The binder covers a face of the Rickettsia conorii protein RC1301 that is built mostly from strands. Exposed leucine and isoleucine side chains form a nonpolar patch, flanked on one side by an asparagine-rich stretch near the N terminus and on the other by a glutamate, a lysine and a short loop with backbone groups free for hydrogen bonding.

Target sequence: MDKFYNYNSSSHQALLSFKVKPNSKQNLISNFVIINNIPYLKLSIKAIPEQGKANEEIINYLAKEWKLSRSNIEIIKGHTHSLKTILIKNINEDYLNLIINSYIK

Starting antibody Fv: VH: EVQLVQSGAEVKKPGASVKVSCKASGYTFTDYILHWVRQAPGQGLEWIGYINPYSGKPTYRRKFQGRVTMTADTSTSTVYMELSSLRSEDTAVYYCARLDPPGPGPPEDYWGQGTLVTVSS VL: DVQVTQSPSSLSASVGDRVTITCRSSQSVKSYFGLDALSWYLHKPGKAPQLLIYETSNRASGVPDRFSGSGSGTDFTLTISSLQPEDFATYYCQQDDFLRLTFGQGTKVEIK

Here is the predicted structure of the unmutated complex.
Amino acid sequence: MDKFYNYNSSSHQALLSFKVKPNSKQNLISNFVIINNIPYLKLSIKAIPEQGKANEEIINYLAKEWKLSRSNIEIIKGHTHSLKTILIKNINEDYLNLIINSYIK
Amino acid sequence: EVQLVQSGAEVKKPGASVKVSCKASGYTFTDYILHWVRQAPGQGLEWIGYINPYSGKPTYRRKFQGRVTMTADTSTSTVYMELSSLRSEDTAVYYCARLDPPGPGPPEDYWGQGTLVTVSS
Amino acid sequence: DVQVTQSPSSLSASVGDRVTITCRSSQSVKSYFGLDALSWYLHKPGKAPQLLIYETSNRASGVPDRFSGSGSGTDFTLTISSLQPEDFATYYCQQDDFLRLTFGQGTKVEIK
């Protein structure tokens, strides 16, 4: 049972781990990287890591790319670090699984 | 060297409000959420909610919705929990805690020393 | 909302006894590795709660081998294989439902 995210089917919520590279040429989710046996979804963000600009752009990018409401996306750990934990509310598991599988190589 | 230091004990009358503070040190304040948990005499631990000090956004247990307000002051690395319309059953020791979410590796748990709030006529 | 029920609410035991405490949740909550996100805490008067077990069976740093956790799905057990004088305390199971915490009502372990 290899999962790339935690999902709660009762509350329709997910926890995901991201490795973020700010100050990049484009906003892009590429693939997973394994750090200490934990899969992190790699995310490049154009914004500089200044005054929360990168964090705001992460939320906006995920909302647009995954067709989610911004109010359902919360960074809960690592706002000032490249390794971030993100809570996503109100997401269907089959939909999320389809999205995540598109990043598996 | 992570520390959570809470304000001192309080005695309140029914109907009043109490505001408990929790000052964090030894880590980057905005990188972690903070929980509030209480224990009434002879009772178990009861989760109240958490605050995300980066956004200032709280999440409350439904039981406390409408009576609790949590805030964060990033300039002093301090979170506050205010409970209004106090009743005798709100007498408890109130804890702030930095508790890791479900995720990789051994979690790190840090608890404040607790703040006794007594509500008596 | 996750509901968590502990059994028993209290027990009396002697030093050296084997103690078993059970915890039942209304729903399963999994971690990244498919393990149940169920923790056990020890709480003594005048002190903050102390994490003993996380993810059902993993001992927190510095926790003695006499503490073990087991279970899956919605049914969990904390076992103290040989009770020591410092183990008289109240024990809580706790489920972390994506930052919404639920504690069991506690099990007070008292000296016989």

Positions count from 1 along each chain, not by Kabat or IMGT. Binder residues are marked heavy or light, and all others belong to the target. All structures are predicted, and designs are ranked by a computational score, not by experiment.

At the start, heavy D31 hydrogen-bonds to the target loop of G78, H79 and T80. On the adjoining strand, E74 accepts hydrogen bonds from heavy Y50 and N52, K77 forms a salt bridge with heavy D100, and I76 is covered by heavy I33, heavy P101 and light L99. Light F98 lies across N6 to N8, Q13 to L15, and L87, while CDR-L1 makes little contact.

## Trial 1: Heavy Y32A

Heavy Y32, in CDR-H1, packs against K77. Alanine reduces its side chain to a methyl group.

The alanine grazes I76 and no longer packs on K77. Heavy P101 picks up contact with the lysine, but hydrogen bonds to E74 and N55 disappear elsewhere. The design ranked worse, plausibly because a ring offers the long lysine side chain a surface that a methyl cannot supply.

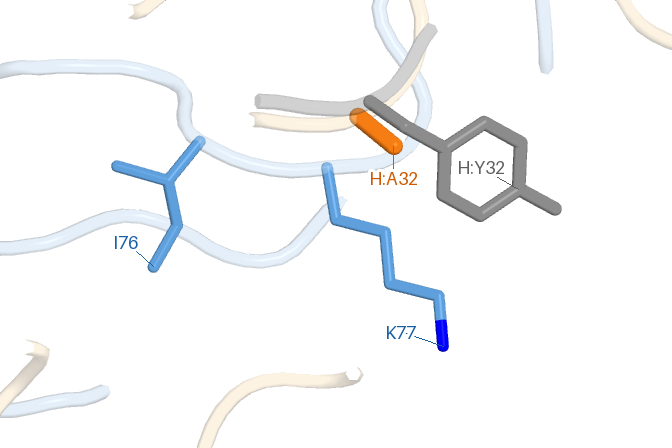
Heavy Y32A with target I76 and K77; in all close-ups, the old side chain is gray, the new one orange and target residues blue. Each close-up shows one of several predicted models, with close polar atoms joined by dashes; the text follows the consensus of the predictions, so the two can differ.

## Trial 2: Heavy I33V, light K30Q and D97N

Heavy I33V trims the side chain over I76. Light K30Q, in CDR-L1, and light D97N, in CDR-L3, replace charges with neutral amides near the target's N-terminal strand.

The valine still packs on I76, light N97 keeps the hydrogen bond to N8, and light Q30 only brushes the surface. However, heavy D31 moves its backbone hydrogen bond from G78 to H79, and heavy Y32 leaves K77. The combination ranked worse, though this trial alone cannot say which edit was responsible.

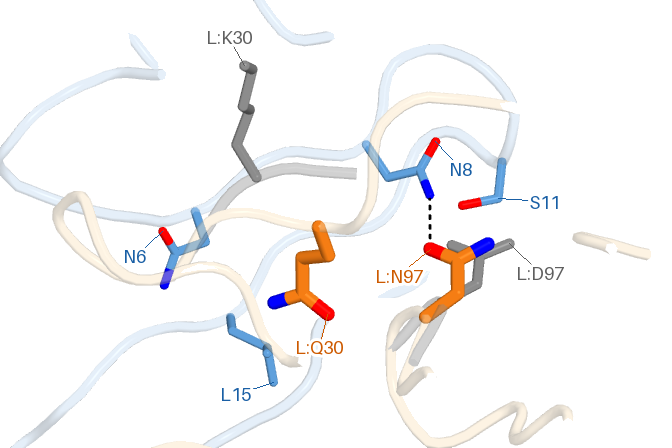
Light D97N and K30Q with target N6, N8, S11 and L15.

## Trial 3: Light K30Q

Light K30, which scarcely reaches N6, now changes alone. Glutamine remains long and polar, and can both donate and accept hydrogen bonds.

The glutamine packs on N8, while the heavy chain gains some contacts and gives up others. The design ranked about the same as the start, suggesting that the positive charge matters little at this edge.

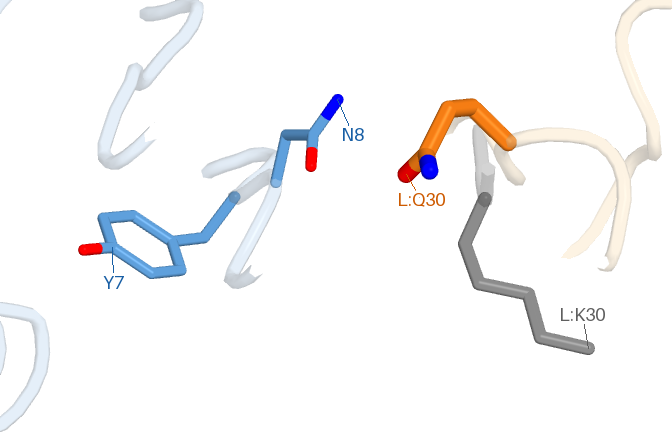
Light K30Q with target Y7 and N8.

## Trial 4: Light F33I

Light F33, in CDR-L1, makes glancing contact with N37. Isoleucine keeps the position hydrophobic but replaces a flat ring with a shorter, branched chain.

The isoleucine makes equally slight contact, now with M1, and the design ranked worse. These faint contacts do not explain the drop.

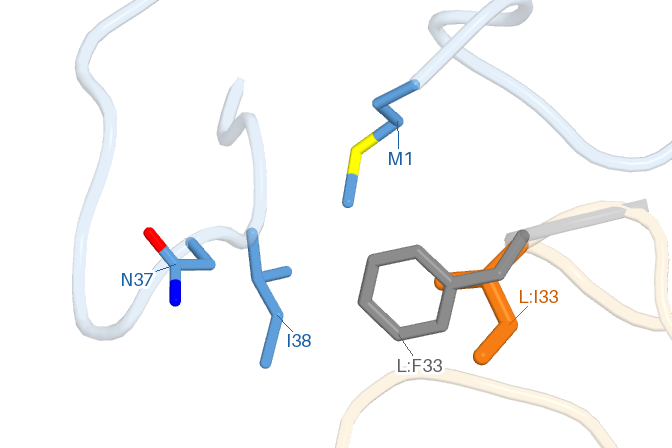
Light F33I with target M1, N37 and I38.

## Trial 5: Heavy I33V and light K30Q

The valine and glutamine of trial 2 return, this time with light D97 left in place.

The pose shifts. Heavy V33 leaves I76 and just reaches E74, light Q30 skims N6 and N8, and heavy D31 exchanges G78 for new contacts with N55 and H79. The design nevertheless ranked about the same. Comparison with trial 2 suggests that light D97N was unfavorable in that setting.

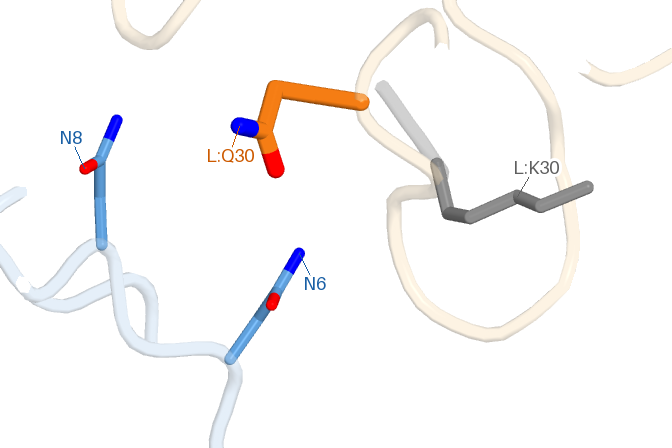
Light K30Q with target N6 and N8, the old binder laid onto the new pose.

## Trial 6: Light Y32Q

Light Y32, in CDR-L1, rests against Y5. Glutamine substitutes a flexible amide for its aromatic ring.

Light Q32 packs on Y5 and N6, and its backbone hydrogen-bonds to K3 and N6. Heavy P102 and light Q27 also gain contacts, yet the design ranked worse. The contacts give no clear reason, although exposed hydrogen bonds compete with water and may be a poor trade for aromatic packing.

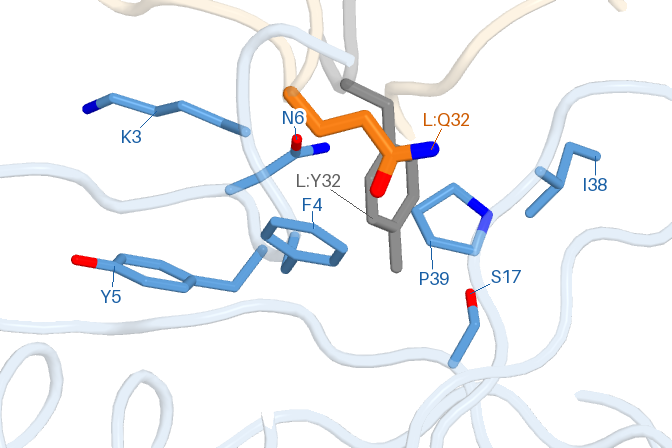
Light Y32Q with target K3, F4, Y5, N6, S17, I38 and P39.

## Trial 7: Heavy I33W

Tryptophan puts a much larger side chain into CDR-H1 opposite I76, with a ring NH able to donate a hydrogen bond.

The indole spreads over E74, I76 and L87 and hydrogen-bonds to the glutamate. The pose also shifts, breaking the backbone hydrogen bonds from heavy T30 to H79 and from heavy D31 to G78. The design ranked about the same, perhaps because disturbance at the loop offsets the broader packing.

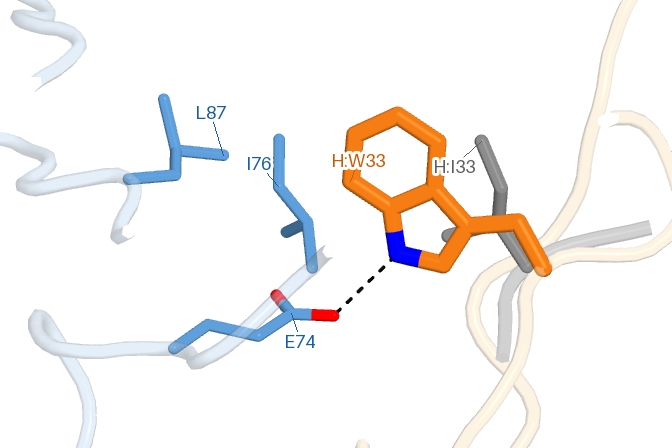
Heavy I33W with target E74, I76 and L87, the old binder laid onto the new pose.

## Trial 8: Light S31Y

Light S31 is a small CDR-L1 residue that hardly touches N6. Tyrosine extends its reach considerably.

The ring packs on N6 and L15. Across the interface, heavy Y54 loses N55, and heavy S55 replaces heavy Y50 as a partner for E74. The design ranked worse, so the local packing may have come at a cost to the fit elsewhere.

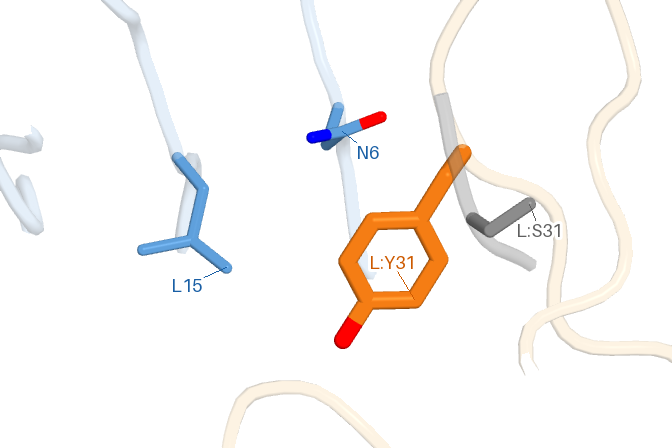
Light S31Y with target N6 and L15.

## Trial 9: Heavy I33V

Tested alone, valine removes one carbon from heavy I33 while preserving its branched, nonpolar character.

Packing on I76 persists, and heavy Y54 adds hydrogen bonds to the backbone of Q51 and G52. The design ranked about the same. With valine, isoleucine and tryptophan all comparable, this position appears to accept hydrophobic side chains of quite different sizes.

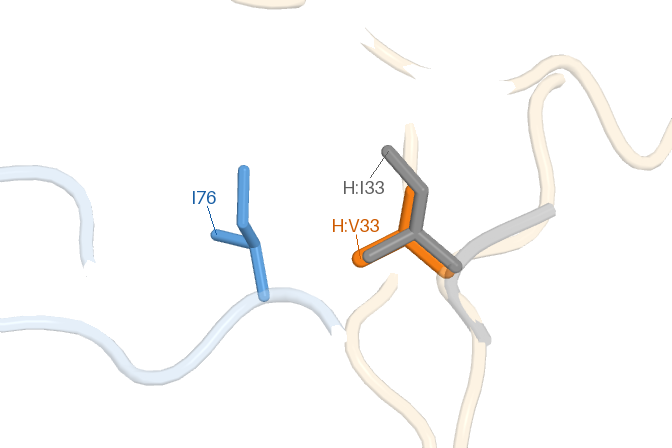
Heavy I33V with target I76.

## Trial 10: Heavy I33V and G103E, light K30Q

The pair from trial 5 is joined by heavy G103E, which places a carboxylate in CDR-H3 where glycine had no consistent contact.

Heavy E103 forms a salt bridge with K77, joining heavy D100, and heavy P101 packs on the same lysine. Heavy V33 stays on I76, while light Q30 remains peripheral. The design ranked better and became the new best. Because the other two edits were neutral together, the glutamate is the likely cause, presumably by complementing the lysine's charge more fully.

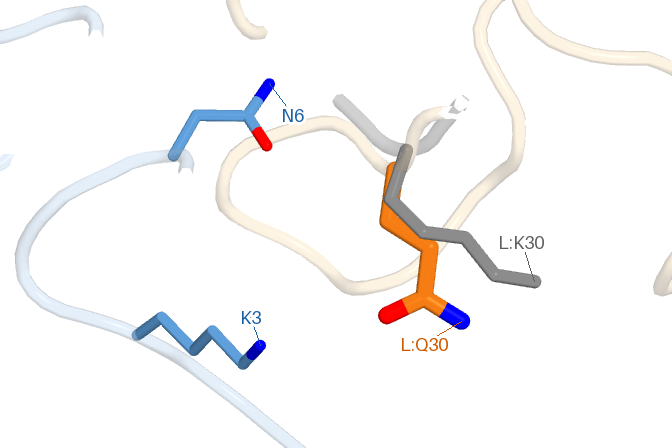
Light K30Q with target K3 and N6.

## Trial 11: Heavy D31Y, light F33H and F98T

Heavy D31Y puts a bulky ring against the target loop, and light F98T removes the ring lying over L15 and L87. Light F33, which packs on D2 in the current best, becomes histidine.

Heavy Y31 retains T80 but loses the hydrogen bonds to the loop's backbone. Light T98 hydrogen-bonds to S11 and Q13, yet its packing shrinks to N8 and L15. Light H33 adds contact with I38. The design ranked far worse. Disruption of both the polar network and the aromatic packing is a reasonable explanation, but their shares cannot be separated.

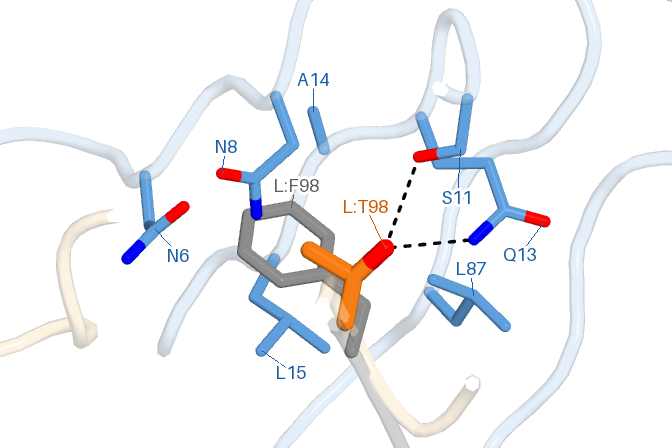
Light F98T with target N6, N8, S11, Q13, A14, L15 and L87.

## Trial 12: Heavy Y32H

The CDR-H1 tyrosine beside K77 becomes histidine, a smaller and more polar ring.

Histidine preserves the packing on K77. Nearby, heavy D100 now packs on the lysine, heavy E103 on I38 and heavy P104 on N37, although a few other contacts lapse. The design ranked better and took the lead. Read alongside the alanine result, this suggests that a ring is useful here and that a compact one lets CDR-H3 settle more favorably.

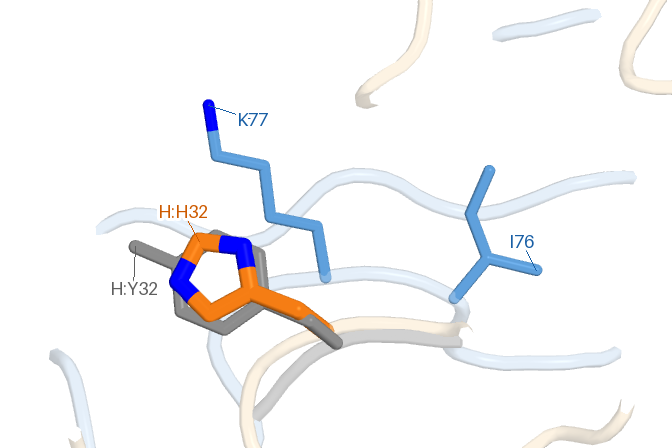
Heavy Y32H with target I76 and K77.

## Trial 13: Heavy N52F, light Y32N and F98H

Heavy N52F removes the CDR-H2 amide that hydrogen-bonds to E74 and the backbone of I75. Light Y32 and F98, both now packed on L15, become smaller and more polar.

No confident pose emerged, so new contacts cannot be assigned, and the design ranked far worse. Setting a nonpolar ring against polar groups while making the partners of a leucine more polar may mismatch both regions, but no single edit can be blamed.

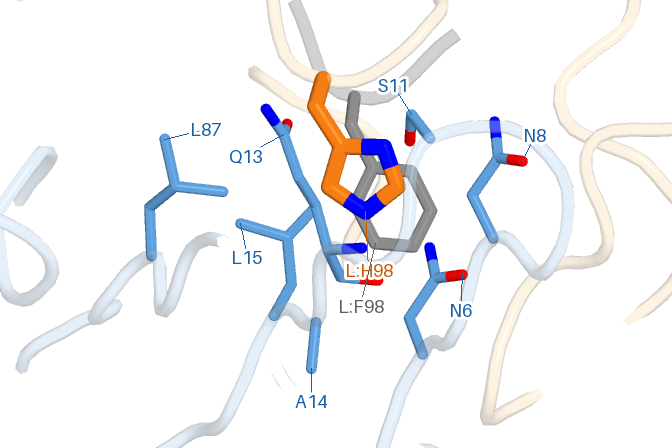
Light F98H with target N6, N8, S11, Q13, A14, L15 and L87.

## Trial 14: Light S31E and F33Y

In the current best, light F33 packs on N6, I38 and P39, and its backbone hydrogen-bonds to N6. Tyrosine adds a hydroxyl to that ring, while light S31E introduces a negative charge nearby.

Light Y33 keeps those contacts and adds hydrogen bonds to N6 and S17. Light E31 forms a salt bridge with K3, and light Q30 bonds to the backbone of Y7. The design ranked slightly better and became the best so far. Both edits supply polar partners without sacrificing packing, and either could account for the gain.

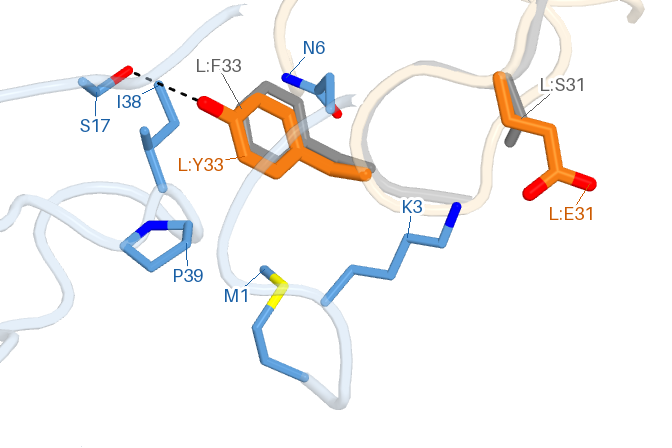
Light F33Y and S31E with target M1, K3, N6, S17, I38 and P39.

## Trial 15: Light D97N

Light D97 hydrogen-bonds to N8 from CDR-L3. Asparagine has nearly the same shape without the charge.

The hydrogen bond survives, as a neutral partner needs no countercharge. The design ranked slightly better and replaced the previous best. The unchanged contacts do not explain why, and the contrast with trial 2 suggests that the effect depends on the surrounding sequence.

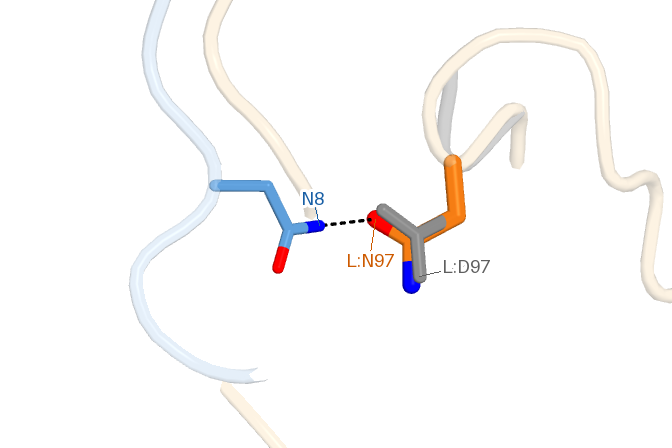
Light D97N with target N8.

## Trial 16: Light Y33N

Asparagine keeps light position 33 capable of hydrogen bonding but is much shorter than tyrosine and has no ring.

Only the backbone hydrogen bond to N6 remains. The side chain's hydrogen bonds and packing vanish, and CDR-H3 loses some packing on N37, I38 and K77. The design ranked far worse. Since isoleucine also ranked below phenylalanine here, the position probably needs the reach and flat face of an aromatic ring.

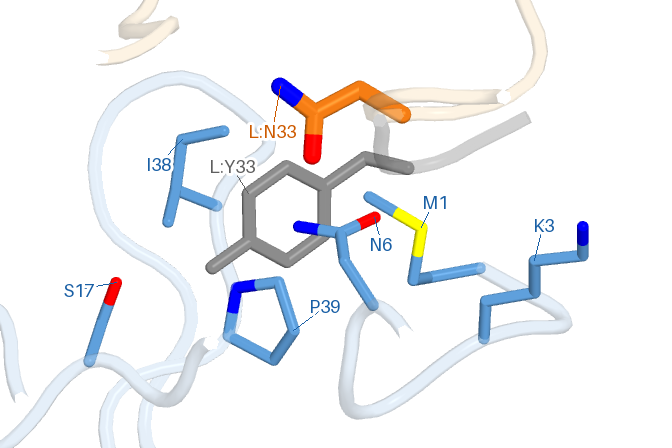
Light Y33N with target M1, K3, N6, S17, I38 and P39.

## Trial 17: Heavy D100Q

Heavy D100 both packs on K77 and pairs with its charge. Glutamine makes this CDR-H3 residue longer and neutral.

The salt bridge becomes a hydrogen bond, and heavy V33 and P101 lose their packing on I76. The design ranked far worse, even with heavy E103 present. The short acidic side chain seems to help seat the neighboring hydrophobic residues, although charge and length changed together.

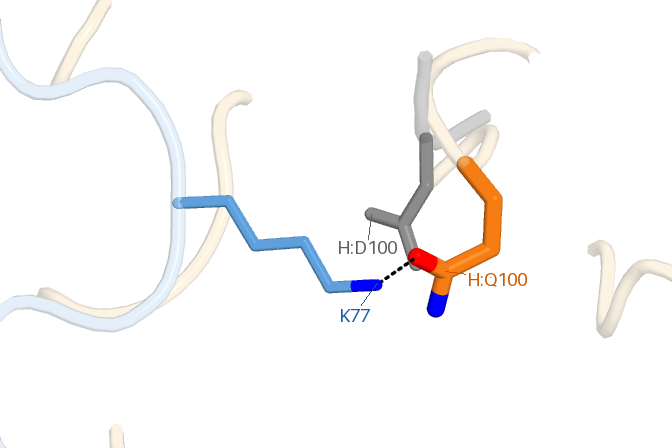
Heavy D100Q with target K77.

## What the target wants

The best design overall came from trial 15. It ranked far better than the start and has a confidently predicted interface.

Final design: VH: EVQLVQSGAEVKKPGASVKVSCKASGYTFTDHVLHWVRQAPGQGLEWIGYINPYSGKPTYRRKFQGRVTMTADTSTSTVYMELSSLRSEDTAVYYCARLDPPEPGPPEDYWGQGTLVTVSS VL: DVQVTQSPSSLSASVGDRVTITCRSSQSVQEYYGLDALSWYLHKPGKAPQLLIYETSNRASGVPDRFSGSGSGTDFTLTISSLQPEDFATYYCQQDNFLRLTFGQGTKVEIK

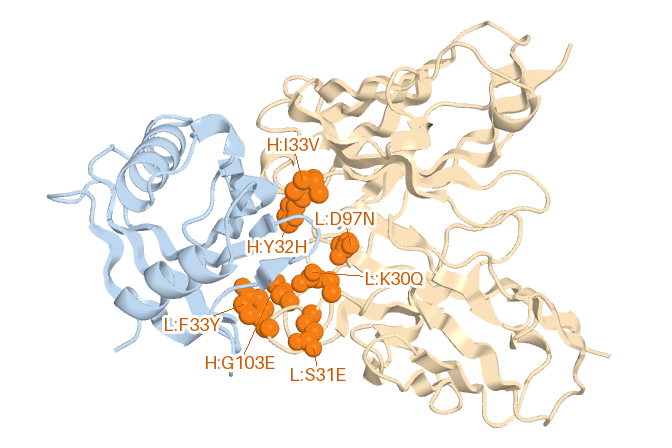
The final complex, with the target pale blue, the binder pale orange and side chains that differ from the start as orange spheres.

The predictions favor surrounding K77 with acidic side chains at heavy 100 and 103 and a compact ring at heavy 32. Beside it, I76 takes nonpolar cover from heavy V33, heavy P101 and light L99, with latitude in size at heavy 33. Aromatic residues suit the other side of the site, where light Y32 rests on N6 and L15, and light Y33 covers I38 and P39 while hydrogen-bonding to N6 and S17.

Heavy D31 on the target loop, heavy N52 at E74 and I75, and light F98 over L15 and L87 also appear worth keeping, though they were changed only in combinations. Neutral amides at light 30 and 97 are adequate partners for N8. The case for light E31 is weaker, since its salt bridge to K3 is not among the final contacts.

The predictions disfavor replacing heavy D100 with a neutral amide, stripping the rings from heavy 32, light 32 or light 33, and putting a bulky ring at light 31. Extra contacts alone were a poor guide: the favored designs added complementary charges and hydrogen bonds while preserving the aromatic packing and the hold on the loop from G78 to T80.